Designing a nanobody against ribosomal protein uS2c

The target is small ribosomal subunit protein uS2c (rps2) from Bigelowiella natans, possibly just one domain of it. The site is a mostly helical surface that mixes hydrophobic and charged side chains.

Target sequence: MNFELKNFNTIRINKNQTILIKTTNLENSSKEDTYQFILKMLKAGVHFGHKIKKWNPKMSPFIYQKLQGIHIIDIIQSYTYLKKACKLVYSKSLTDNYNTFLFVGTKKQSPIPNSIFYHASRCNSFYINNKWLSGMLTNWENTTRSINTLKYLKVYQKTNMFSKLSMKTHSIIDKKKNRLEKYFGGIQNMTSLPSTVILVGQHNEITASKECRKLGINNITILDTDCNPEFVDLFIPANDDSSSSLNLILGELQVAINIGRQKFCENLKTWKNSSSILKQI

Starting nanobody: EVQLVESGGGLVQPGGSLRLSCAASGFTFSDHYMAWYRQAPGKGRELVAGIYSDDSTSYADSVKGRFTISRDNAKNTLYLQMNSLRPEDTAVYYCARDDYTWGSYTRTDSWGQGTLVTVSS

Here is the predicted structure of the unmutated complex.
């Protein structure tokens, strides 16, 4: 690769910091839109990794430099992988099957659980944001039984028969229902296994990753500098600690899913209208 | 320009097999979602099978276990192996590419002209 100054643009992060971006690594069709999105990623802090000591050396190809004791992720690679992930989830959302996507992120005392809930809810997708129970996917029959019990208890609590039970029995049923809601609330309307799982916080979700691999379910993972890229089918090297970084990345995945679902709905309408005219078959 | 040309349709008896082919040109084949759709008389077009850029596949419930989608990226060719054919599978089968340009959030689709599959009862 030949280095030339004309093949780079500078992006100003703030009044005292600039980053060179190699323009030949950017896709050509809308350079202005690309620059604006990369600026948005930089403002969101997508490029800020963990402390240097915490890094996984296998993330080395995705690290741009060290700055003030932390690794800086290569924002061009973050952009490229995010683009690939968005294109993939768009194509997988060309269906009326809402079981396609499951968002997973349970790391306590981080923005991950709230970001997972927010974005999954806004693209009619499912989520696990409290705790991944072993066998949630690999023992789907048992998971389905737990979901059905949760649904039953939610209806039962509204009946006159429930209102007439002792206070002790009320407490037992409430406790069971609250436990089931905590773990299964985000998947209570799932009727089949997902085809794609979106993971945040690899270290907290290793069991989910193993279950996906066993079942042949592809996962898309946001990988910070302390993560192992070898455990993942498709990944986005990015900051997984900040709310603004997570919301930008998950927001783009959310938008891509919604666009694909809208396209599928438009296709159905077009196909229904054309069927009243087509006589050749 | 994007071109999709289907072949392999014909008349077959129930329980028989056919293999549809779709020759593709004008784009990088391996980077795209490719799919087979069908349209039966008096009905809307429906998705039959799809293959994603990561080589994972999806199937309509009505064809699971009977149909297999595949592709040969070296030949830019999409395939649909149809086994255990039923009269309900009679339709015009279309090869399709649906593309999404991230950044501009634009979508385009491209369709072949279709190939007729008739399963006589």
């Amino acid at each position: 690769m030949n280095f030339e100054l004309k093949n780079f643009n500078t992006i100003r992060i703030n009044k005292n910091q600039t980053i060179l971006i190699k323009t030949t690594n950017l896709e050509n069709s809308s350079k202005e839109d690309t620059y604006q999105f990369i600026l948005k990623m930089l403002k969101a802090g997508v490029h800020f990794g963990h402390k240097i000591k915490k890094w996984n050396p296998k993330m080395s190809p995705f690290i741009y430099q060290k700055l003030q004791g932390i690794h800086i992720i290569d924002i061009i690679q973050s952009y490229t992988y995010l683009k690939k992930a968005c294109k993939l989830v768009y194509s997988k959302s060309l269906t009326d099957n809402y079981n396609t996507f499951l968002f997973v992120g349970t790391k306590k005392q981080s923005p991950i659980p709230n970001s997972i809930f927010y974005h999954a809810s806004r693209c009619n997708s499912f989520y696990i944001n409290n705790k991944w129970l072993s066998g949630m996917l690999t023992n789907w029959e048992n998971t389905t039984r737990s979901i059905n019990t949760l649904k039953y208890l939610k209806v039962y609590q509204k009946t006159n028969m429930f209102s007439k039970l002792s206070m002790k029995t009320h407490s037992i049923i409430d406790k069971k229902k609250n436990r089931l809601e905590k773990y299964f609330g985000g998947i209570q309307n799932m009727t089949s296994l997902p085809s794609t799982v979106i993971l945040v916080g690899q270290h907290n979700e290793i069991t989910a990753s193993k279950e996906c691999r066993k079942l042949g379910i592809n996962n898309i993972t946001i990988l910070d500098t302390d993560c192992n890229p070898e455990f993942v089918d498709l990944f986005i090297p990015a900051n997984d600690d900040s709310s603004s970084s997570l919301n930008l990345i998950l927001g783009e995945l959310q938008v891509a899913i919604n666009i694909g679902r809208q396209k599928f709905c438009e296709n159905l309408k077009t196909w229904k209208n054309s069927s009243s005219i087509l006589k050749q078959i | 320009e994007v071109q999709l040309v289907e072949s392999g349709g014909g008349l077959v008896q129930p329980g028989g097999s056919l293999r549809l082919s779709c020759a593709a040109s004008g784009f990088t084949f391996s980077d795209h979602y490719m799919a087979w759709y069908r349209q039966a008389p008096g009905k809307g077009r429906e998705l039959v099978a799809g293959i994603y850029s990561d080589d994972s596949t999806s199937y309509a419930d009505s064809v699971k276990g009977r149909f297999t989608i595949s592709r040969d990226n070296a030949k830019n060719t999409l395939y649909l192996q149809m086994n255990s054919l039923r009269p309900e599978d009679t339709a015009v089968y279309y090869c399709a590419r649906d593309d999404y340009t991230w950044g501009s959030y634009t979508r385009t689709d491209s369709w072949g002209q279709g190939t007729l599959v008739t399963v006589s009862s």

Numbering is sequential along each chain and follows no antibody scheme. Every structure and binding effect here comes from computational prediction, with nothing measured.

At the start, the nanobody's CDR3 supplies much of the interface: Y100 lies against target C86, K87, Y90, A256 and I259, and W102 against a patch including target F37, Y79 and L82. Binder Y33 and Y52 sit around target S91, while the framework meets target W271.

1. H32N/S110Y leaves computed binding about level with the start. In CDR1, N32 makes a hydrogen bond to target K87 that histidine lacks, while position 110 in CDR3 stays off the target. The new bond brings no net gain, and neither mutation is kept.

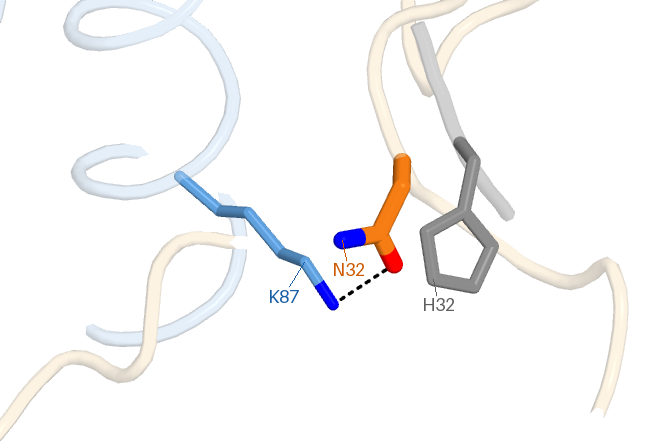
H32N beside target K87, with the old side chain gray, the new one orange and the target blue. In every panel, a dashed line is a polar contact in that particular model; the text counts only contacts that most of the models share.

2. S58Y/R107Y is predicted to bind better and becomes the best design so far. In CDR3, Y107 trades arginine's salt bridge with target E266 for a hydrogen bond, stays against target Y90 and K263, and adds I259. Binder D98 gains a salt bridge to target K263, while Y58 in CDR2 only grazes target T95. An aromatic ring plausibly suits the partly hydrophobic surface under position 107, but neither mutation is tested alone.

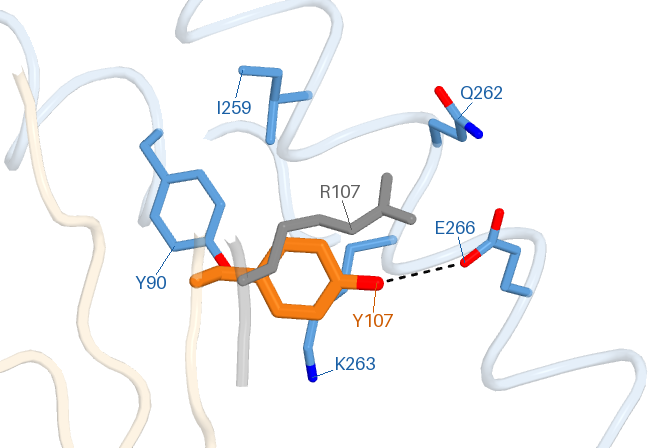
R107Y among target Y90, I259, Q262, K263 and E266.

3. T101E is neutral in the calculation and is dropped. Neither side chain at this CDR3 position holds a target contact. Its neighbors D99 and Y100 lose a salt bridge and packing, respectively, with target K87, at no evident cost.

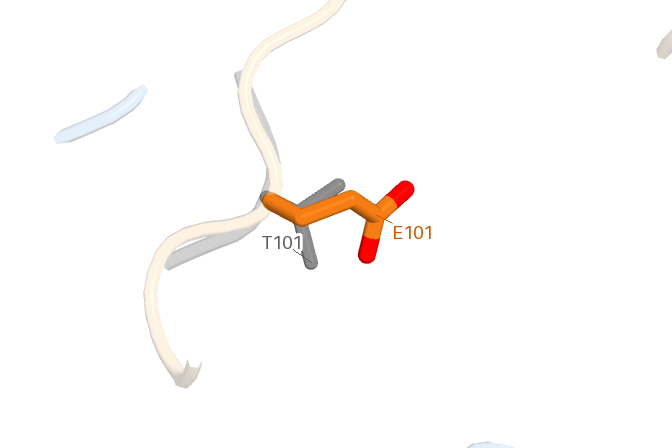
T101E, with no target residue near enough to draw.

4. G50V is computed to be strongly unfavorable, so glycine stays. Neither residue engages the target from this CDR2 position, yet the nanobody moves and its G42 loses a backbone hydrogen bond to target S275. Direct contacts explain little here; perhaps a branched side chain disturbs the nanobody's own structure.

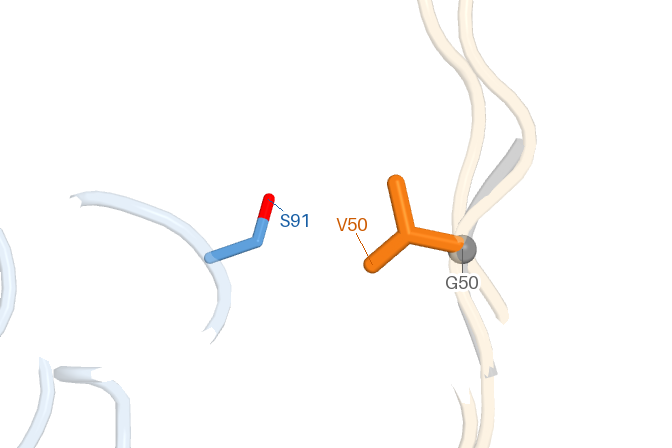
G50V near target S91, with the old binder overlaid on the new pose.

5. T101E/Y105H/S110H comes out even in the prediction and is not retained. In CDR3, H105 preserves tyrosine's hydrogen bond to target E252 and its contacts with target V255 and I259. E101 approaches the like charge of target E27, H110 makes no lasting contact, and binder D99 loses its salt bridge to target K87.

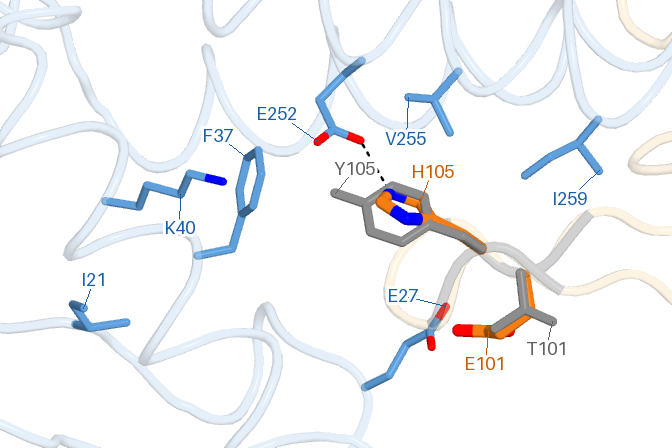
Y105H and T101E, with target residues including E27, E252, V255 and I259.

6. H32N/Y58H/T101E/Y105H/T106R comes out slightly ahead in the prediction, and all five mutations carry forward. The nanobody resettles, bringing H58 into fuller contact with target T95. Binder Y33 and Y52 also reach that threonine, Y52 with a hydrogen bond. H105 keeps the bond to target E252 but leaves I259, and binder Y37 leaves target W271. Positions 32, 101 and 106 have no stable contacts before or after. The gathering around T95 may explain the small gain, though no single mutation can be credited.

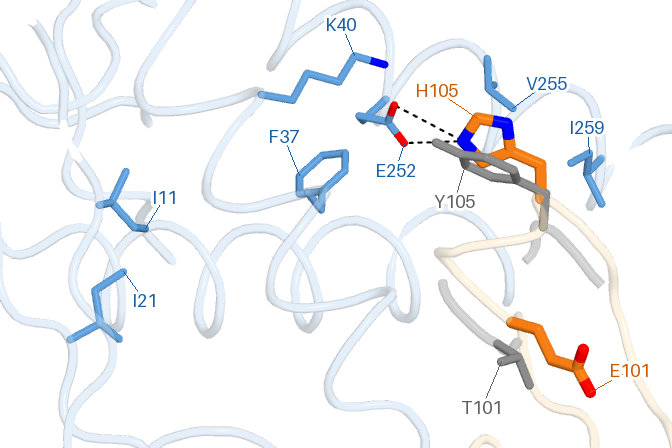
Y105H and T101E, with target residues including F37, K40, E252 and V255.

7. S53E/H58S/S104K is predicted to bind about as well as the best design so far, which stands. In CDR2, E53 rests more fully on target L88 than serine does and hydrogen bonds to target S91. K104 in CDR3 brushes target D33, and the framework gains contacts with target W271 and S275. However, binder positions 33, 52 and 58 all let go of target T95, so gains and losses may cancel.

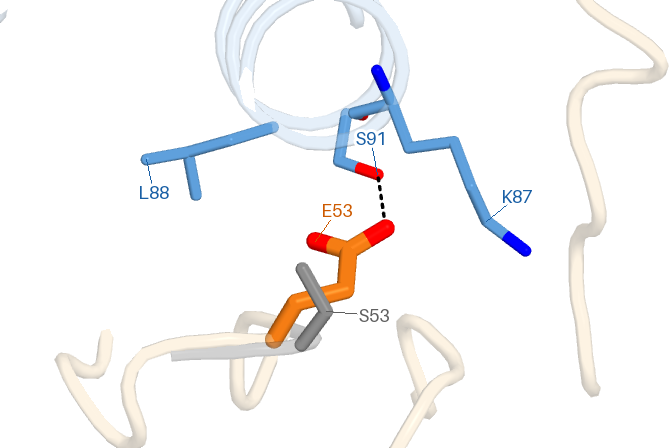
S53E beside target K87, L88 and S91.

8. S110H makes no appreciable difference to computed binding and is set aside. Binder Y37 regains target W271, but histidine, like serine and tyrosine here, finds no partner on the target.

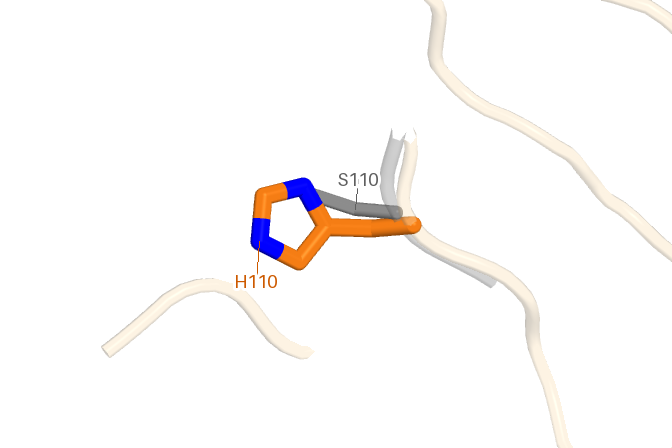
S110H, with no target residue within drawing range.

9. S104K/S110H is neither favored nor disfavored by the calculation, and is not kept. Lysine just reaches target D33, which serine does not, but forms no salt bridge. H110 remains unengaged. Binder Y37 recovers target W271, while binder D54 and Y100 lose hydrogen bonds to target N218 and K87, respectively.

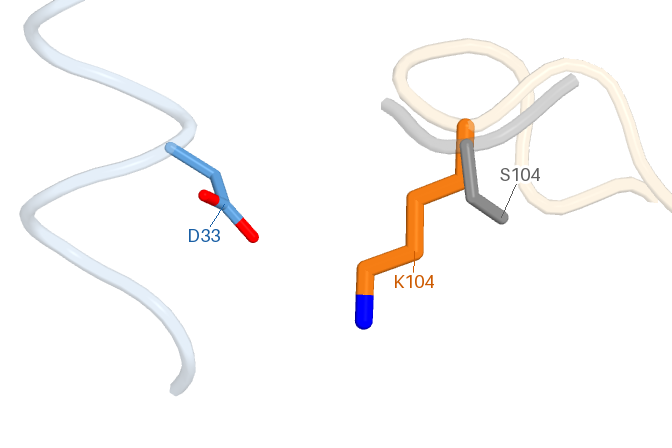
S104K next to target D33.

10. With S53N/G103L, computed binding goes up, making this mutant the best design so far. Where glycine offers no contact, L103 in CDR3 nestles against target D33, T34, F37 and Y79, sharing the two aromatics with binder W102. N53 firms up a marginal contact with target L88. As the nanobody adjusts, Y37 regains target W271 and W102 loses its packing against target E252. Covering more hydrophobic surface is a likely reason for the gain, although the two mutations are not separated.

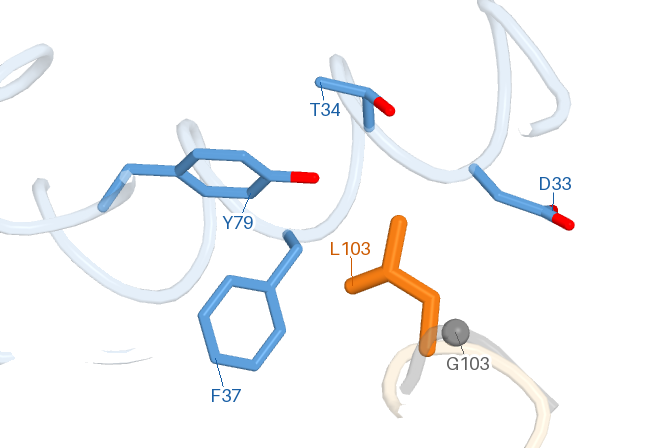
G103L with target D33, T34, F37 and Y79.

11. Y52W/Y100I/L103I falls slightly behind in the prediction and is discarded. In an altered pose, W52 meets target K87 and Y90 and hydrogen bonds to S91, giving up target L88, K92 and T95. Of tyrosine's broad footprint, I100 retains only target Y90. I103 keeps target D33 and F37 but swaps T34 and Y79 for Q36. The previous side chains seem to fit better as a set.

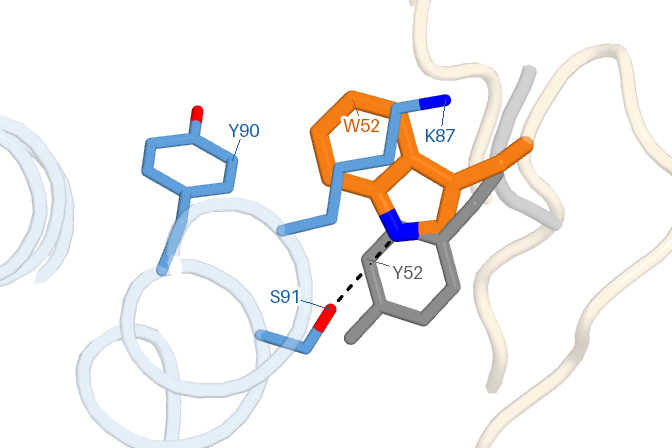
Y52W near target K87, Y90 and S91, with the old binder overlaid on the new pose.

12. G50A/D99E is predicted to bind far worse and is rejected. E99 in CDR3 loses aspartate's salt bridge to target K87, while A50, like glycine, stays clear of the target. The nanobody repositions, its Y33 moving from target L94 and T95 toward K87. The resemblance to G50V suggests that even a methyl group at position 50 is disruptive, though D99E may contribute.

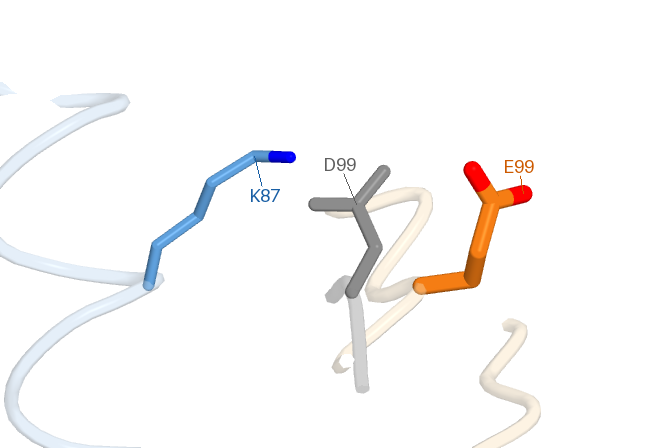
D99E beside target K87.

13. S30D/D99E/S104R leaves computed binding essentially unchanged and is not adopted. Unlike serine, R104 forms a salt bridge with target D33 and a hydrogen bond to target S29. E99 only skims target K87, but binder D31 takes over the salt bridge, and position 30 in CDR1 stays unengaged. Binder Y33 and N53 lose target T95 and L88, respectively. Tolerance of D99E here points toward G50A as the previous mutant's problem, unless the new contacts mask a cost.

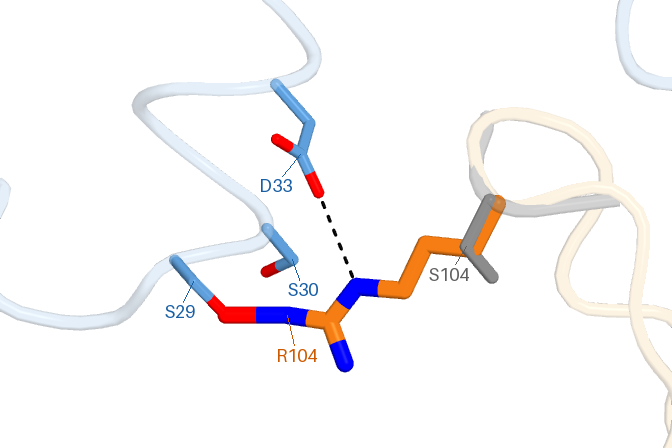
S104R with target S29, S30 and D33.

14. S30D alone is computed to be neutral, so serine stays. Neither residue contacts the target consistently. Changes elsewhere may offset each other: binder T28 gains a hydrogen bond to target N28, for example, while binder Y107 loses target I259.

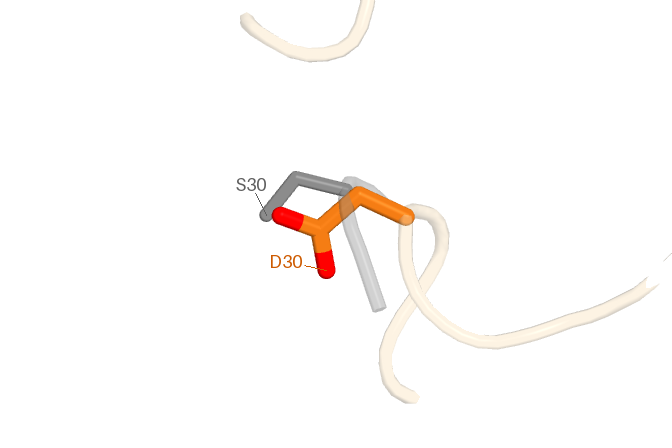
S30D, with no target residue close enough to show.

The overall best is mutant 10, which carries H32N/S53N/S58H/T101E/G103L/Y105H/T106R/R107Y relative to the start. It is predicted to bind far better than the starting nanobody, and its interface is modelled with confidence.

Final nanobody: EVQLVESGGGLVQPGGSLRLSCAASGFTFSDNYMAWYRQAPGKGRELVAGIYNDDSTHYADSVKGRFTISRDNAKNTLYLQMNSLRPEDTAVYYCARDDYEWLSHRYTDSWGQGTLVTVSS

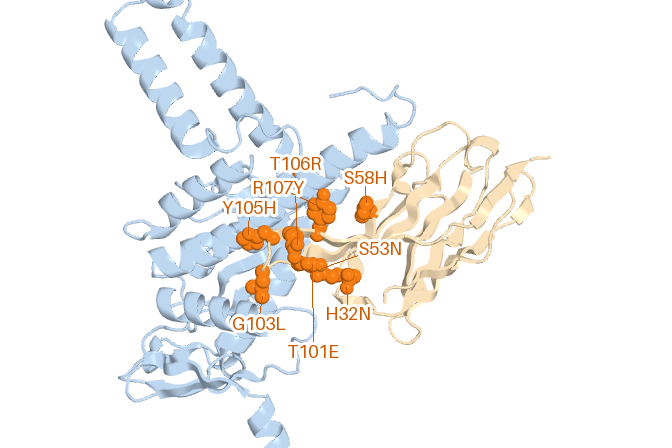
The final complex, with the target pale blue, the binder pale orange and side chains that differ from the start as orange spheres.

Against this target, the predictions favor an aromatic and hydrophobic CDR3: Y100 and Y107 around target Y90 and I259, and W102 and L103 on target F37 and Y79. Polar partners accompany them, with binder D98 and D109 pairing with target K263, an acidic side chain near target K87, and histidine or tyrosine at 105 bonding to target E252. Binder Y33, Y52, N53 and H58 cover the helix from target L88 to T95, and the framework rests against target W271.

The predictions also favor keeping glycine at binder position 50 and avoiding the combined replacement Y52W/Y100I/L103I. They show little reward for mutating positions 30, 101 or 110, or for the mutants with a positive charge at 104, where even a new salt bridge comes with no net computed gain.